# A nanobody against the helix and strand face of PurS

A glutamate on one helix was the most distinctive residue of this site, cradled by the nanobody's CDR2 loop. The target was PurS, a subunit of phosphoribosylformylglycinamidine synthase from Chloroflexota. All structures and binding effects here came from calculation rather than experiment.

Target sequence: MELNMQIKANIYISLKPSVSDPQGLTISQSLQQLGFNGINSVRAGKYIEVTIESPSMKYAEDEINQMCEKLLANPIIEHYKFDLIASD

Starting nanobody: EVQLVESGGGLVQPGGSLRLSCAASGFPFSHYYMSWVRQAPGKGLEWVSYISSYSSNINYADSVKGRFTISRDNSKNTLYLQMNSLRAEDTASYYCAREQAAFFGFDVWGQGTLVTVSS

Predicted structure:
């Protein structure tokens, strides 16, 4: 009998450094208009939380990695990393 | 206290192999992505490879793909880099680094271990 654990994945997704970021550029312009004049750059990304049931942290990591590769990130223009936390 | 200590560097001929180790202490090693980063003499830092907590997410710089293999043993709190088919351009100090999963930061570094590839 295997115990399933509930695991929360904190997933951080951002554009690869070479990829243009129109959202970041717009935010930067708006911040400058609000008087924040020391800004060199702004990069915007995604934060996704996924909770799953899994028999182990290792199994959960593999599943979360596949979710990122198949759906949550666009591997052509984005990279991702994630934390896994066991929860009650 | 949080520490990373590299070992396994040395002098090797072109085409040779070395295995680097990084012993981690003072933190829950299995919770973190780990990286190898190198610095050739007179050059800037070059990221080499990273590995996720349980090895499901591994990547390499193009310059080392197919020749280097990152791995970890969480029961021993140890990160490894197997370096095969070494070339002169692989000469560098190799650093073990702990990553912040919340984007692009290395918050703990080792002292480095020197790898010299020379005839």
């Amino acid at each position: 009998m295997e115990l399933n654990m509930q695991i929360k994945a904190n997933i951080y997704i951002s554009l690869k450094p070479s990829v243009s970021d129109p959202q970041g550029l717009t935010i930067s312009q708006s911040l400058q208009q609000l008087g924040f004049n020391g800004i060199n750059s702004v990069r915007a990304g995604k934060y996704i939380e996924v909770t799953i049931e899994s028999p182990s942290m290792k199994y959960a990591e593999d599943e979360i990695n596949q979710m990122c590769e198949k759906l949550l990130a666009n591997p052509i223009i984005e990279h991702y990393k994630f934390d896994l936390i066991a929860s009650d | 206290e949080v520490q990373l200590v590299e070992s396994g560097g040395g002098l090797v001929q072109p085409g040779g192999s070395l295995r680097l180790s990084c012993a981690a202490s003072g933190f829950p090693f299995s919770h973190y992505y780990m990286s190898w980063v190198r610095q050739a003499p007179g050059k800037g830092l070059e990221w080499v490879s990273y590995i996720s907590s349980y090895s499901s997410n591994i990547n390499y710089a193009d310059s080392v793909k197919g020749r280097f293999t990152i791995s970890r043993d969480n029961s021993k709190n140890t990160l490894y880099l197997q370096m095969n088919s070494l070339r002169a351009e692989d000469t560098a100090s190799y650093y073990c680094a702990r990553e912040q999963a919340a984007f692009f930061g290395f918050d703990v570094w080792g002292q480095g271990t020197l790898v010299t590839v020379s005839s």

Numbering runs sequentially along each chain, without an antibody scheme. In the starting model, binder residues 52 to 56 hydrogen-bonded to that glutamate, target Glu61, largely through their backbone. On the target's strands, Lys81 lay against binder Tyr33 and Tyr50 and formed a salt bridge with binder Glu99, while other CDR3 residues reached target Tyr12, Ser14 and His79. Each variant was built on the baseline, the best design up to that point. Replacements are always in the binder.

## The side chains around target Lys81

For His31→Lys/Tyr33→Arg/Phe103→His, the predicted binding outlook was strongly negative. No reliable docked structure emerged. In CDR1, His31 had only grazed target Asp83, while Tyr33 had rested on Lys81; Phe103 in CDR3 had no lasting contact. An arginine beside the target's lysine may have brought repulsion, though its effect was not separated from the others.

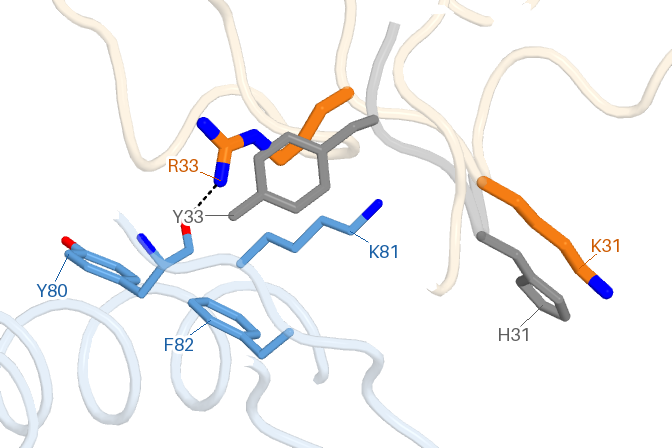
Tyr33→Arg and His31→Lys near target Tyr80, Lys81 and Phe82, with old side chains gray, new ones orange and target residues blue. Dashes in these pictures mark polar contacts in a single prediction; the text goes by what most predictions agree on, which may be fewer bonds.

On the prediction, Tyr50→Trp/Ser53→Asp/Ser55→Lys would make binding much weaker. The model could not place this variant with confidence. Tyr50 had leaned on target Lys81, and both serines had bonded to Glu61 through their backbone. A larger ring could have crowded the lysine, or the aspartate could have repelled the glutamate.

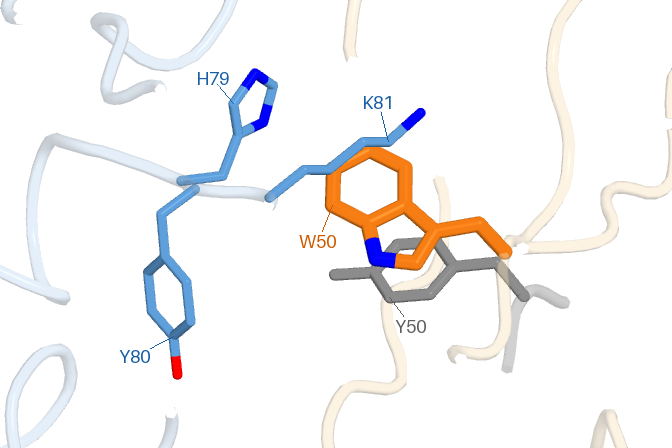
Tyr50→Trp beside target His79, Tyr80 and Lys81.

The Ser56→Pro/Glu99→Lys/Phe103→Leu variant's predicted binding fell far below the baseline's. Its position on the target was uncertain. Ser56 had hydrogen-bonded to target Glu61, Asp62 and Asn65, and proline has neither a backbone NH nor a hydroxyl to donate. Lysine at 99 also reversed the charge facing target Lys81. Either change could plausibly have been enough.

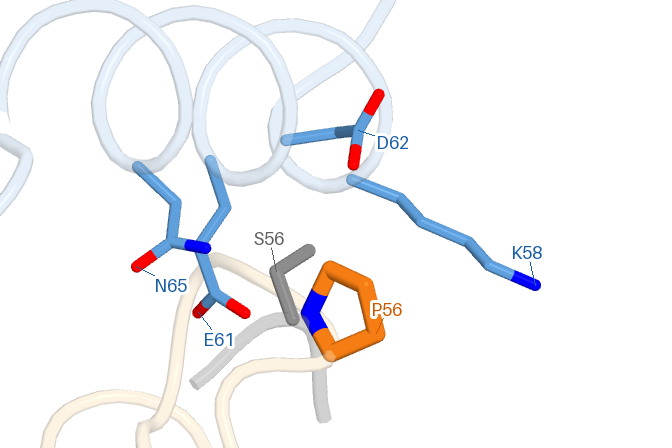
Ser56→Pro near target Lys58, Glu61, Asp62 and Asn65, with the variant laid onto the baseline's pose.

## CDR3 on the strands and CDR2 on the helix

Ser55→Gly/Ala101→Val/Phe104→Trp had a positive predicted binding outlook, and it became the baseline. Gly55 kept the backbone bond to target Glu61. Where Ala101 had touched only target Tyr12, valine also reached Lys81 and Asp83. Phe104 had covered target Ser14 and His79; tryptophan left Ser14 and spread across Tyr12, His79, Tyr80 and Lys81.

Elsewhere, binder Asn57 gained a hydrogen bond to the backbone of target Tyr80, and Ser56 stopped packing against target Asp62. Fuller coverage of the strands probably helped, but no single replacement could be credited.

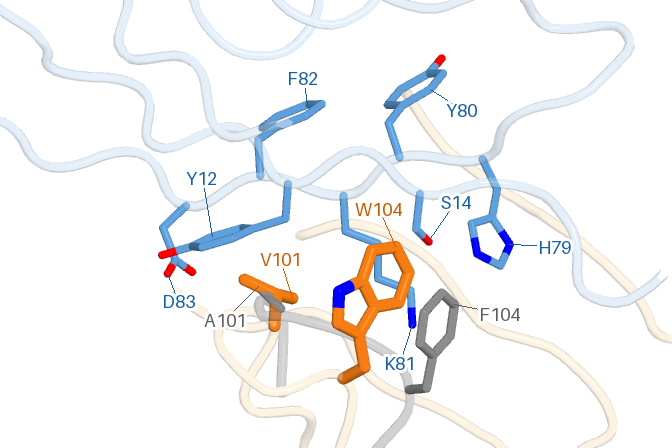
Phe104→Trp and Ala101→Val against target Tyr12, Ser14 and His79 through Asp83.

By the calculation, Tyr54→Trp would leave binding about the same, so tyrosine stayed. Both rings lay against target Met57, Lys58 and Glu61, and the backbone bond to Glu61 persisted. Binder Val101 picked up target Phe82 without evident benefit. The larger ring apparently found little that tyrosine had not already covered.

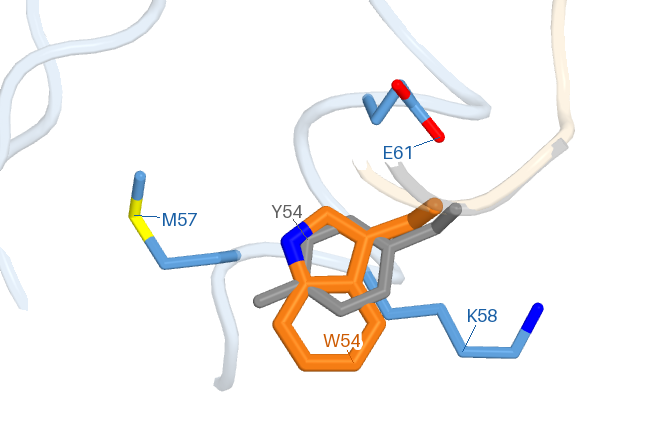
Tyr54→Trp against target Met57, Lys58 and Glu61.

In modelled binding, the Tyr33→Asn/Ser53→Gly/Ser56→Thr variant badly underperformed the baseline. No dependable complex was obtained. Asparagine removed the ring that had met target Lys81, and threonine added a branch where Ser56 sat close against Glu61 and Asn65. Ser53 had bonded to Glu61 through its backbone, which glycine could in principle still do.

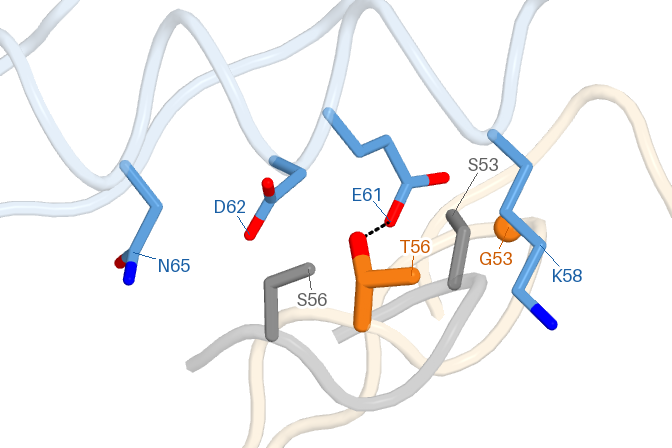
Ser56→Thr and Ser53→Gly near target Lys58, Glu61, Asp62 and Asn65.

The computed outlook for Ser56→Gln/Trp104→Glu was sharply negative. The variant found no convincing pose. Glutamine may have been too long for the serine's niche among target Glu61, Asp62 and Asn65. Glutamate, meanwhile, put a charge in place of the broad ring that had covered target Tyr12 and His79 through Lys81.

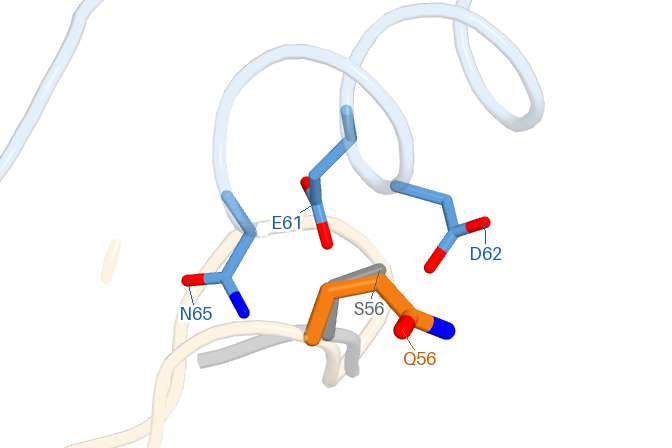
Ser56→Gln among target Glu61, Asp62 and Asn65.

On this prediction, Tyr54→Phe/Val101→Phe/Ala102→Ser would weaken binding greatly. Docking was again unresolved. Position 54 kept a ring for the target helix but lost its hydroxyl, and position 102, beside target Tyr12, became more polar. Phenylalanine may have overfilled valine's space between target Tyr12, Lys81 and Asp83, although that replacement was not tested alone.

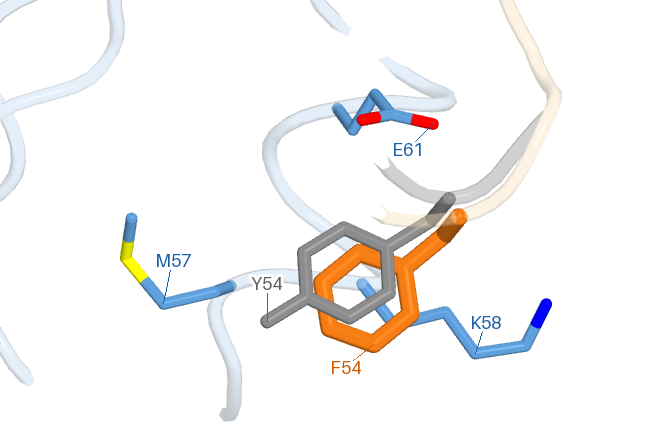
Tyr54→Phe beside target Met57, Lys58 and Glu61.

The Ser56→Asp variant's expected binding trailed the baseline's by a wide margin. This replacement alone left the model without a trustworthy pose. Serine had hydrogen-bonded to target Glu61 and Asp62, and aspartate would bring another negative charge to that acidic pair. Together with the proline, threonine and glutamine variants, this suggested a need for a small, neutral hydrogen-bond donor.

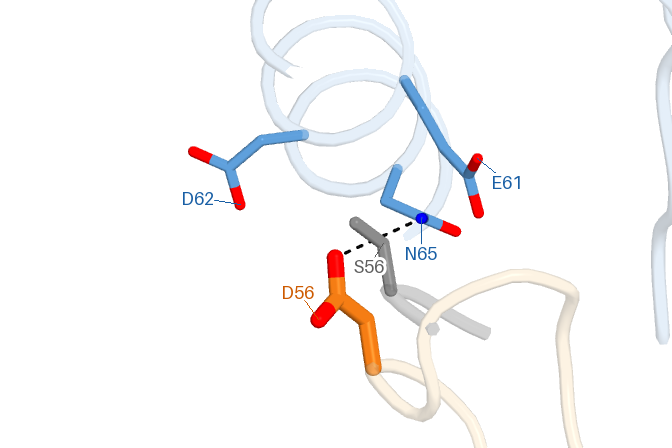
Ser56→Asp near target Glu61, Asp62 and Asn65.

## Binder positions 50 and 99 and their neighbors

For Tyr50→Gly/Glu99→Pro, the predicted outlook was very poor. No binding position could be established. Target Lys81 stood to lose both the ring of Tyr50 and its salt bridge with Glu99. Glycine and proline could also have disturbed the nanobody's own backbone.

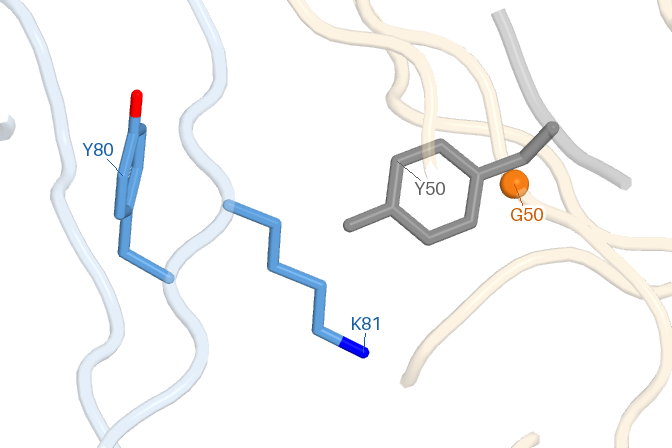
Tyr50→Gly near target Tyr80 and Lys81.

According to the model, Tyr50→Gly/Ser56→Pro/Val101→Thr would make binding far weaker. The pose was unreliable even with Glu99 intact. Glycine removed a ring from target Lys81, proline removed hydrogen-bond donors facing the helix, and threonine made valine's contact with the strands more polar. Their separate costs could not be told apart.

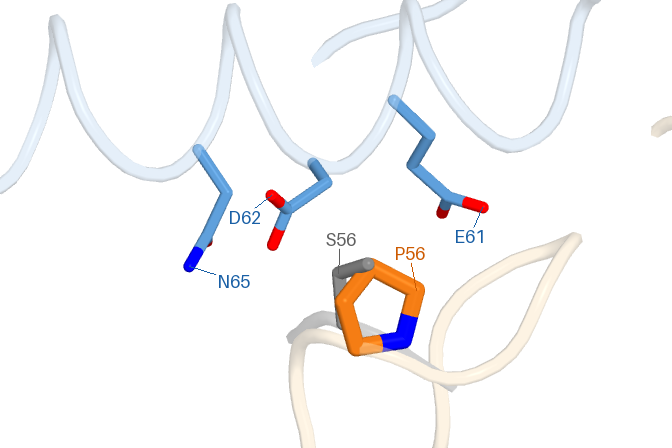
Ser56→Pro near target Glu61, Asp62 and Asn65.

The Glu99→Trp variant greatly underperformed the baseline in predicted binding. It gave no credible complex. Tryptophan could not replace the salt bridge to target Lys81, and its bulk may have crowded the site. As with lysine and proline here, loss of the negative charge was a likely cause.

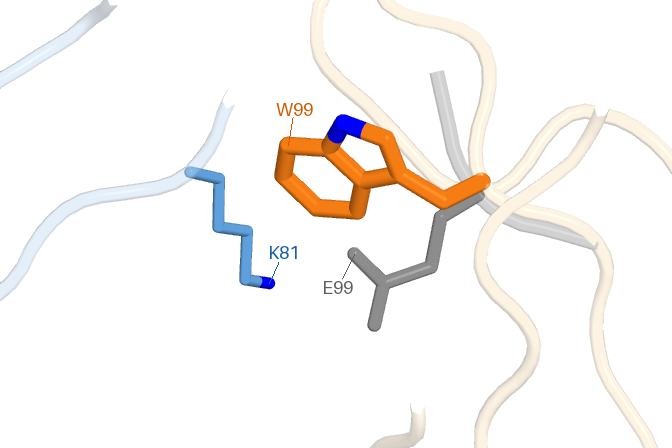
Glu99→Trp beside target Lys81, with the variant laid onto the baseline's pose.

## Between helix and strand, and along the loop edges

The computed binding outlook for Asn57→His was favorable, and this variant became the baseline. Asparagine had hydrogen-bonded to the backbone of target Tyr80. Histidine gave up that bond and settled against both Tyr80 and Asn65, spanning strand and helix. Binder Val101 gained contact with target Phe82, while Ser56 no longer packed against Asn65. A compact ring seemed to be worth more here than the hydrogen bond.

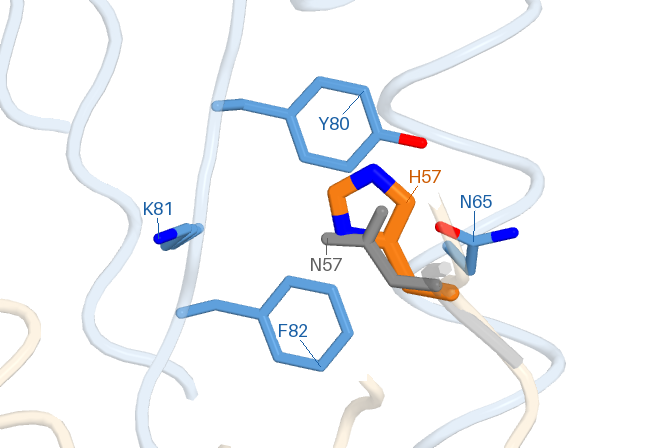
Asn57→His among target Asn65, Tyr80, Lys81 and Phe82.

On the prediction, Ser53→Gly/Ala102→Arg would make binding stronger, and both were carried forward. Gly53 preserved the backbone bond to target Glu61, Arg102 lay against Tyr12 as alanine had, and Ser56 regained its packing against Asn65. Arginine offers more surface to an aromatic ring, but the contacts did not show which replacement helped. Gly53 was evidently tolerated, which pointed to Tyr33→Asn or Ser56→Thr as the earlier liability.

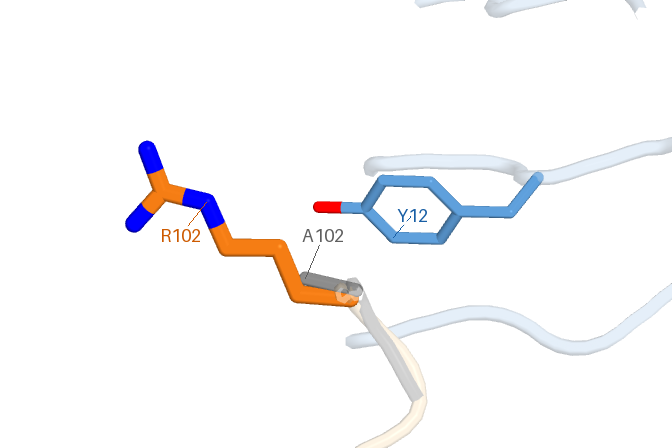
Ala102→Arg beside target Tyr12.

The Pro28→Thr variant's modelled binding paralleled the baseline's, and proline was kept. Neither residue made a persistent contact from this CDR1 position, which probably explained the indifference.

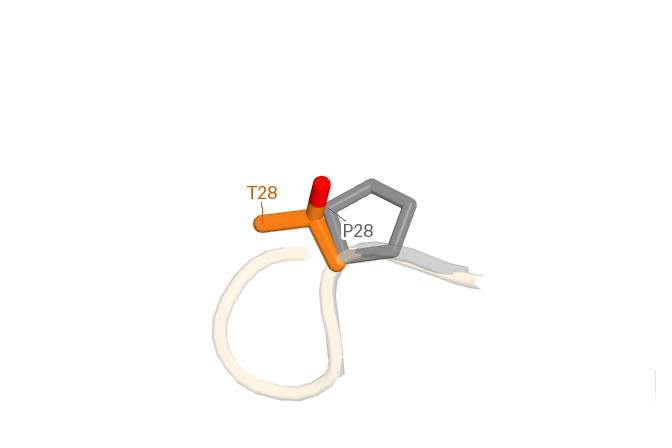
Pro28→Thr, with no target residue close enough to be drawn.

Tyr54→Asn/His57→Trp/Glu99→Gln had a strongly negative predicted outlook. The model did not settle on a pose. Asparagine removed the ring lying on target Met57, Lys58 and Glu61, and tryptophan may have been too large between Asn65 and Tyr80. Glutamine kept glutamate's shape but not its charge, so it could not form the salt bridge to target Lys81.

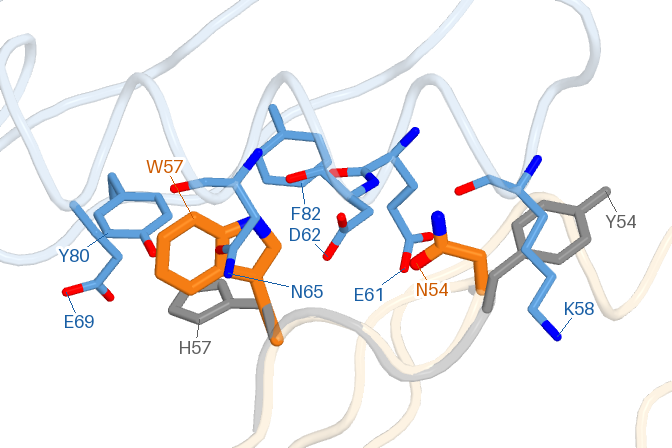
His57→Trp and Tyr54→Asn near target Lys58, Glu61, Asp62, Asn65 and Tyr80, with the variant laid onto the baseline's pose.

By this calculation, Gln100→Asn/Phe103→Leu would make binding essentially no different, and the baseline stood. Neither CDR3 position held onto the target before or after, although Val101 lost its contact with target Phe82. Leu103 therefore seemed an unlikely cause of the earlier drop with Ser56→Pro/Glu99→Lys.

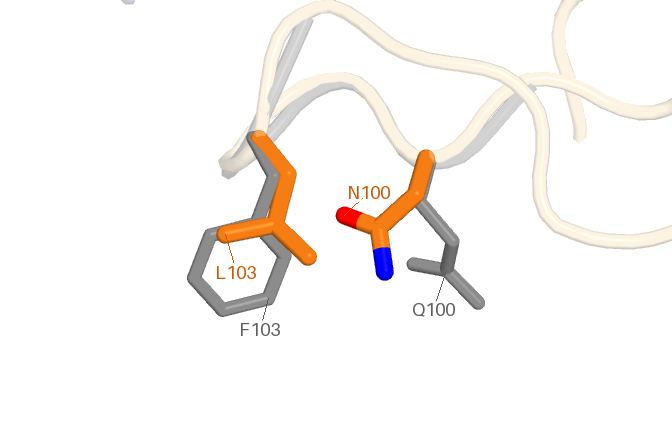
Gln100→Asn and Phe103→Leu, with no target residue close enough to be drawn.

The Arg102→Asp variant's predicted binding fell far short of the baseline's. Aspartate still touched target Tyr12, but the surrounding contacts shifted. Binder Tyr50 and Glu99 no longer packed against target Lys81, and Val101 left Tyr12. Binder His31 and the backbone of Gln100 gained hydrogen bonds to target Asp83 and Lys81, respectively, and Ser56 packed against Asp62, yet these did not compensate. Since alanine and arginine had both been accommodated, the negative charge may have unsettled CDR3.

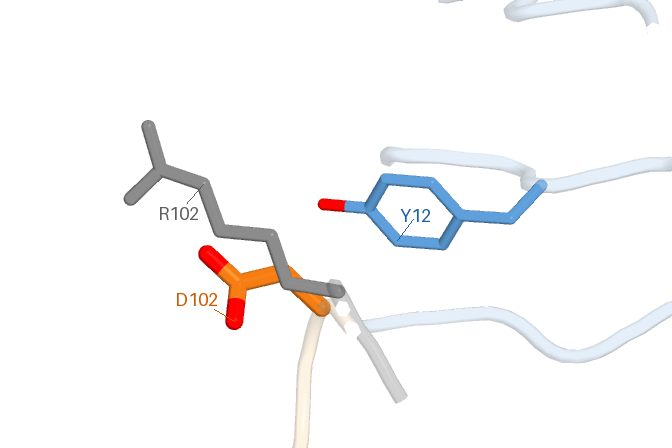
Arg102→Asp beside target Tyr12.

## The resulting interface

The best design carried Ser53→Gly/Ser55→Gly/Asn57→His/Ala101→Val/Ala102→Arg/Phe104→Trp. Its predicted binding was far better than that of the starting nanobody, and its interface was modelled with confidence.

Final nanobody: EVQLVESGGGLVQPGGSLRLSCAASGFPFSHYYMSWVRQAPGKGLEWVSYISGYGSHINYADSVKGRFTISRDNSKNTLYLQMNSLRAEDTASYYCAREQVRFWGFDVWGQGTLVTVSS

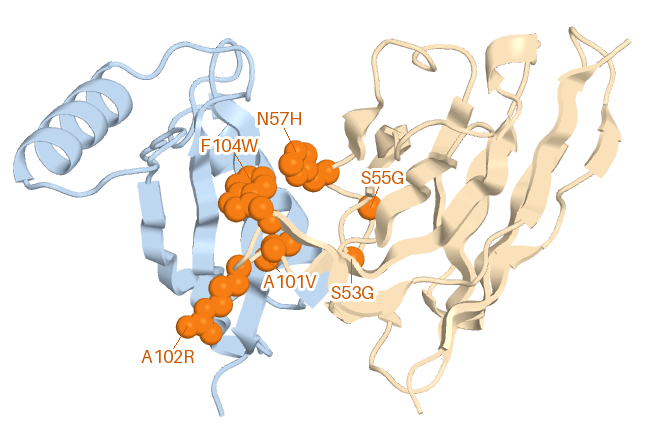
The whole final complex, with the target pale blue, the binder pale orange and side chains that differ from the start as orange spheres.

## What the predictions favored

On the helix, the predictions favored a CDR2 loop that surrounded target Glu61 with hydrogen bonds, from the Ser52 and Ser56 side chains and the backbone of residues 53 to 56. Glycine suited binder positions 53 and 55, tyrosine or tryptophan suited 54, and histidine at 57 linked target Asn65 and Tyr80.

On the strands, they favored binder Glu99 paired with target Lys81 and flanked by Tyr33 and Tyr50. Val101, Arg102 and Trp104 together covered target Tyr12, Ile13 and His79 through Asp83, although each had arrived alongside other replacements. Binder positions 28, 100 and 103 tolerated the modest changes tested there without gain.

The clearest things to avoid were aspartate at binder position 56 or 102 and tryptophan at 99, each very costly on its own in the predictions. Every variant that replaced Tyr33, Tyr50, Ser56 or Glu99 fared much worse, though the evidence for the two tyrosines came only from combinations.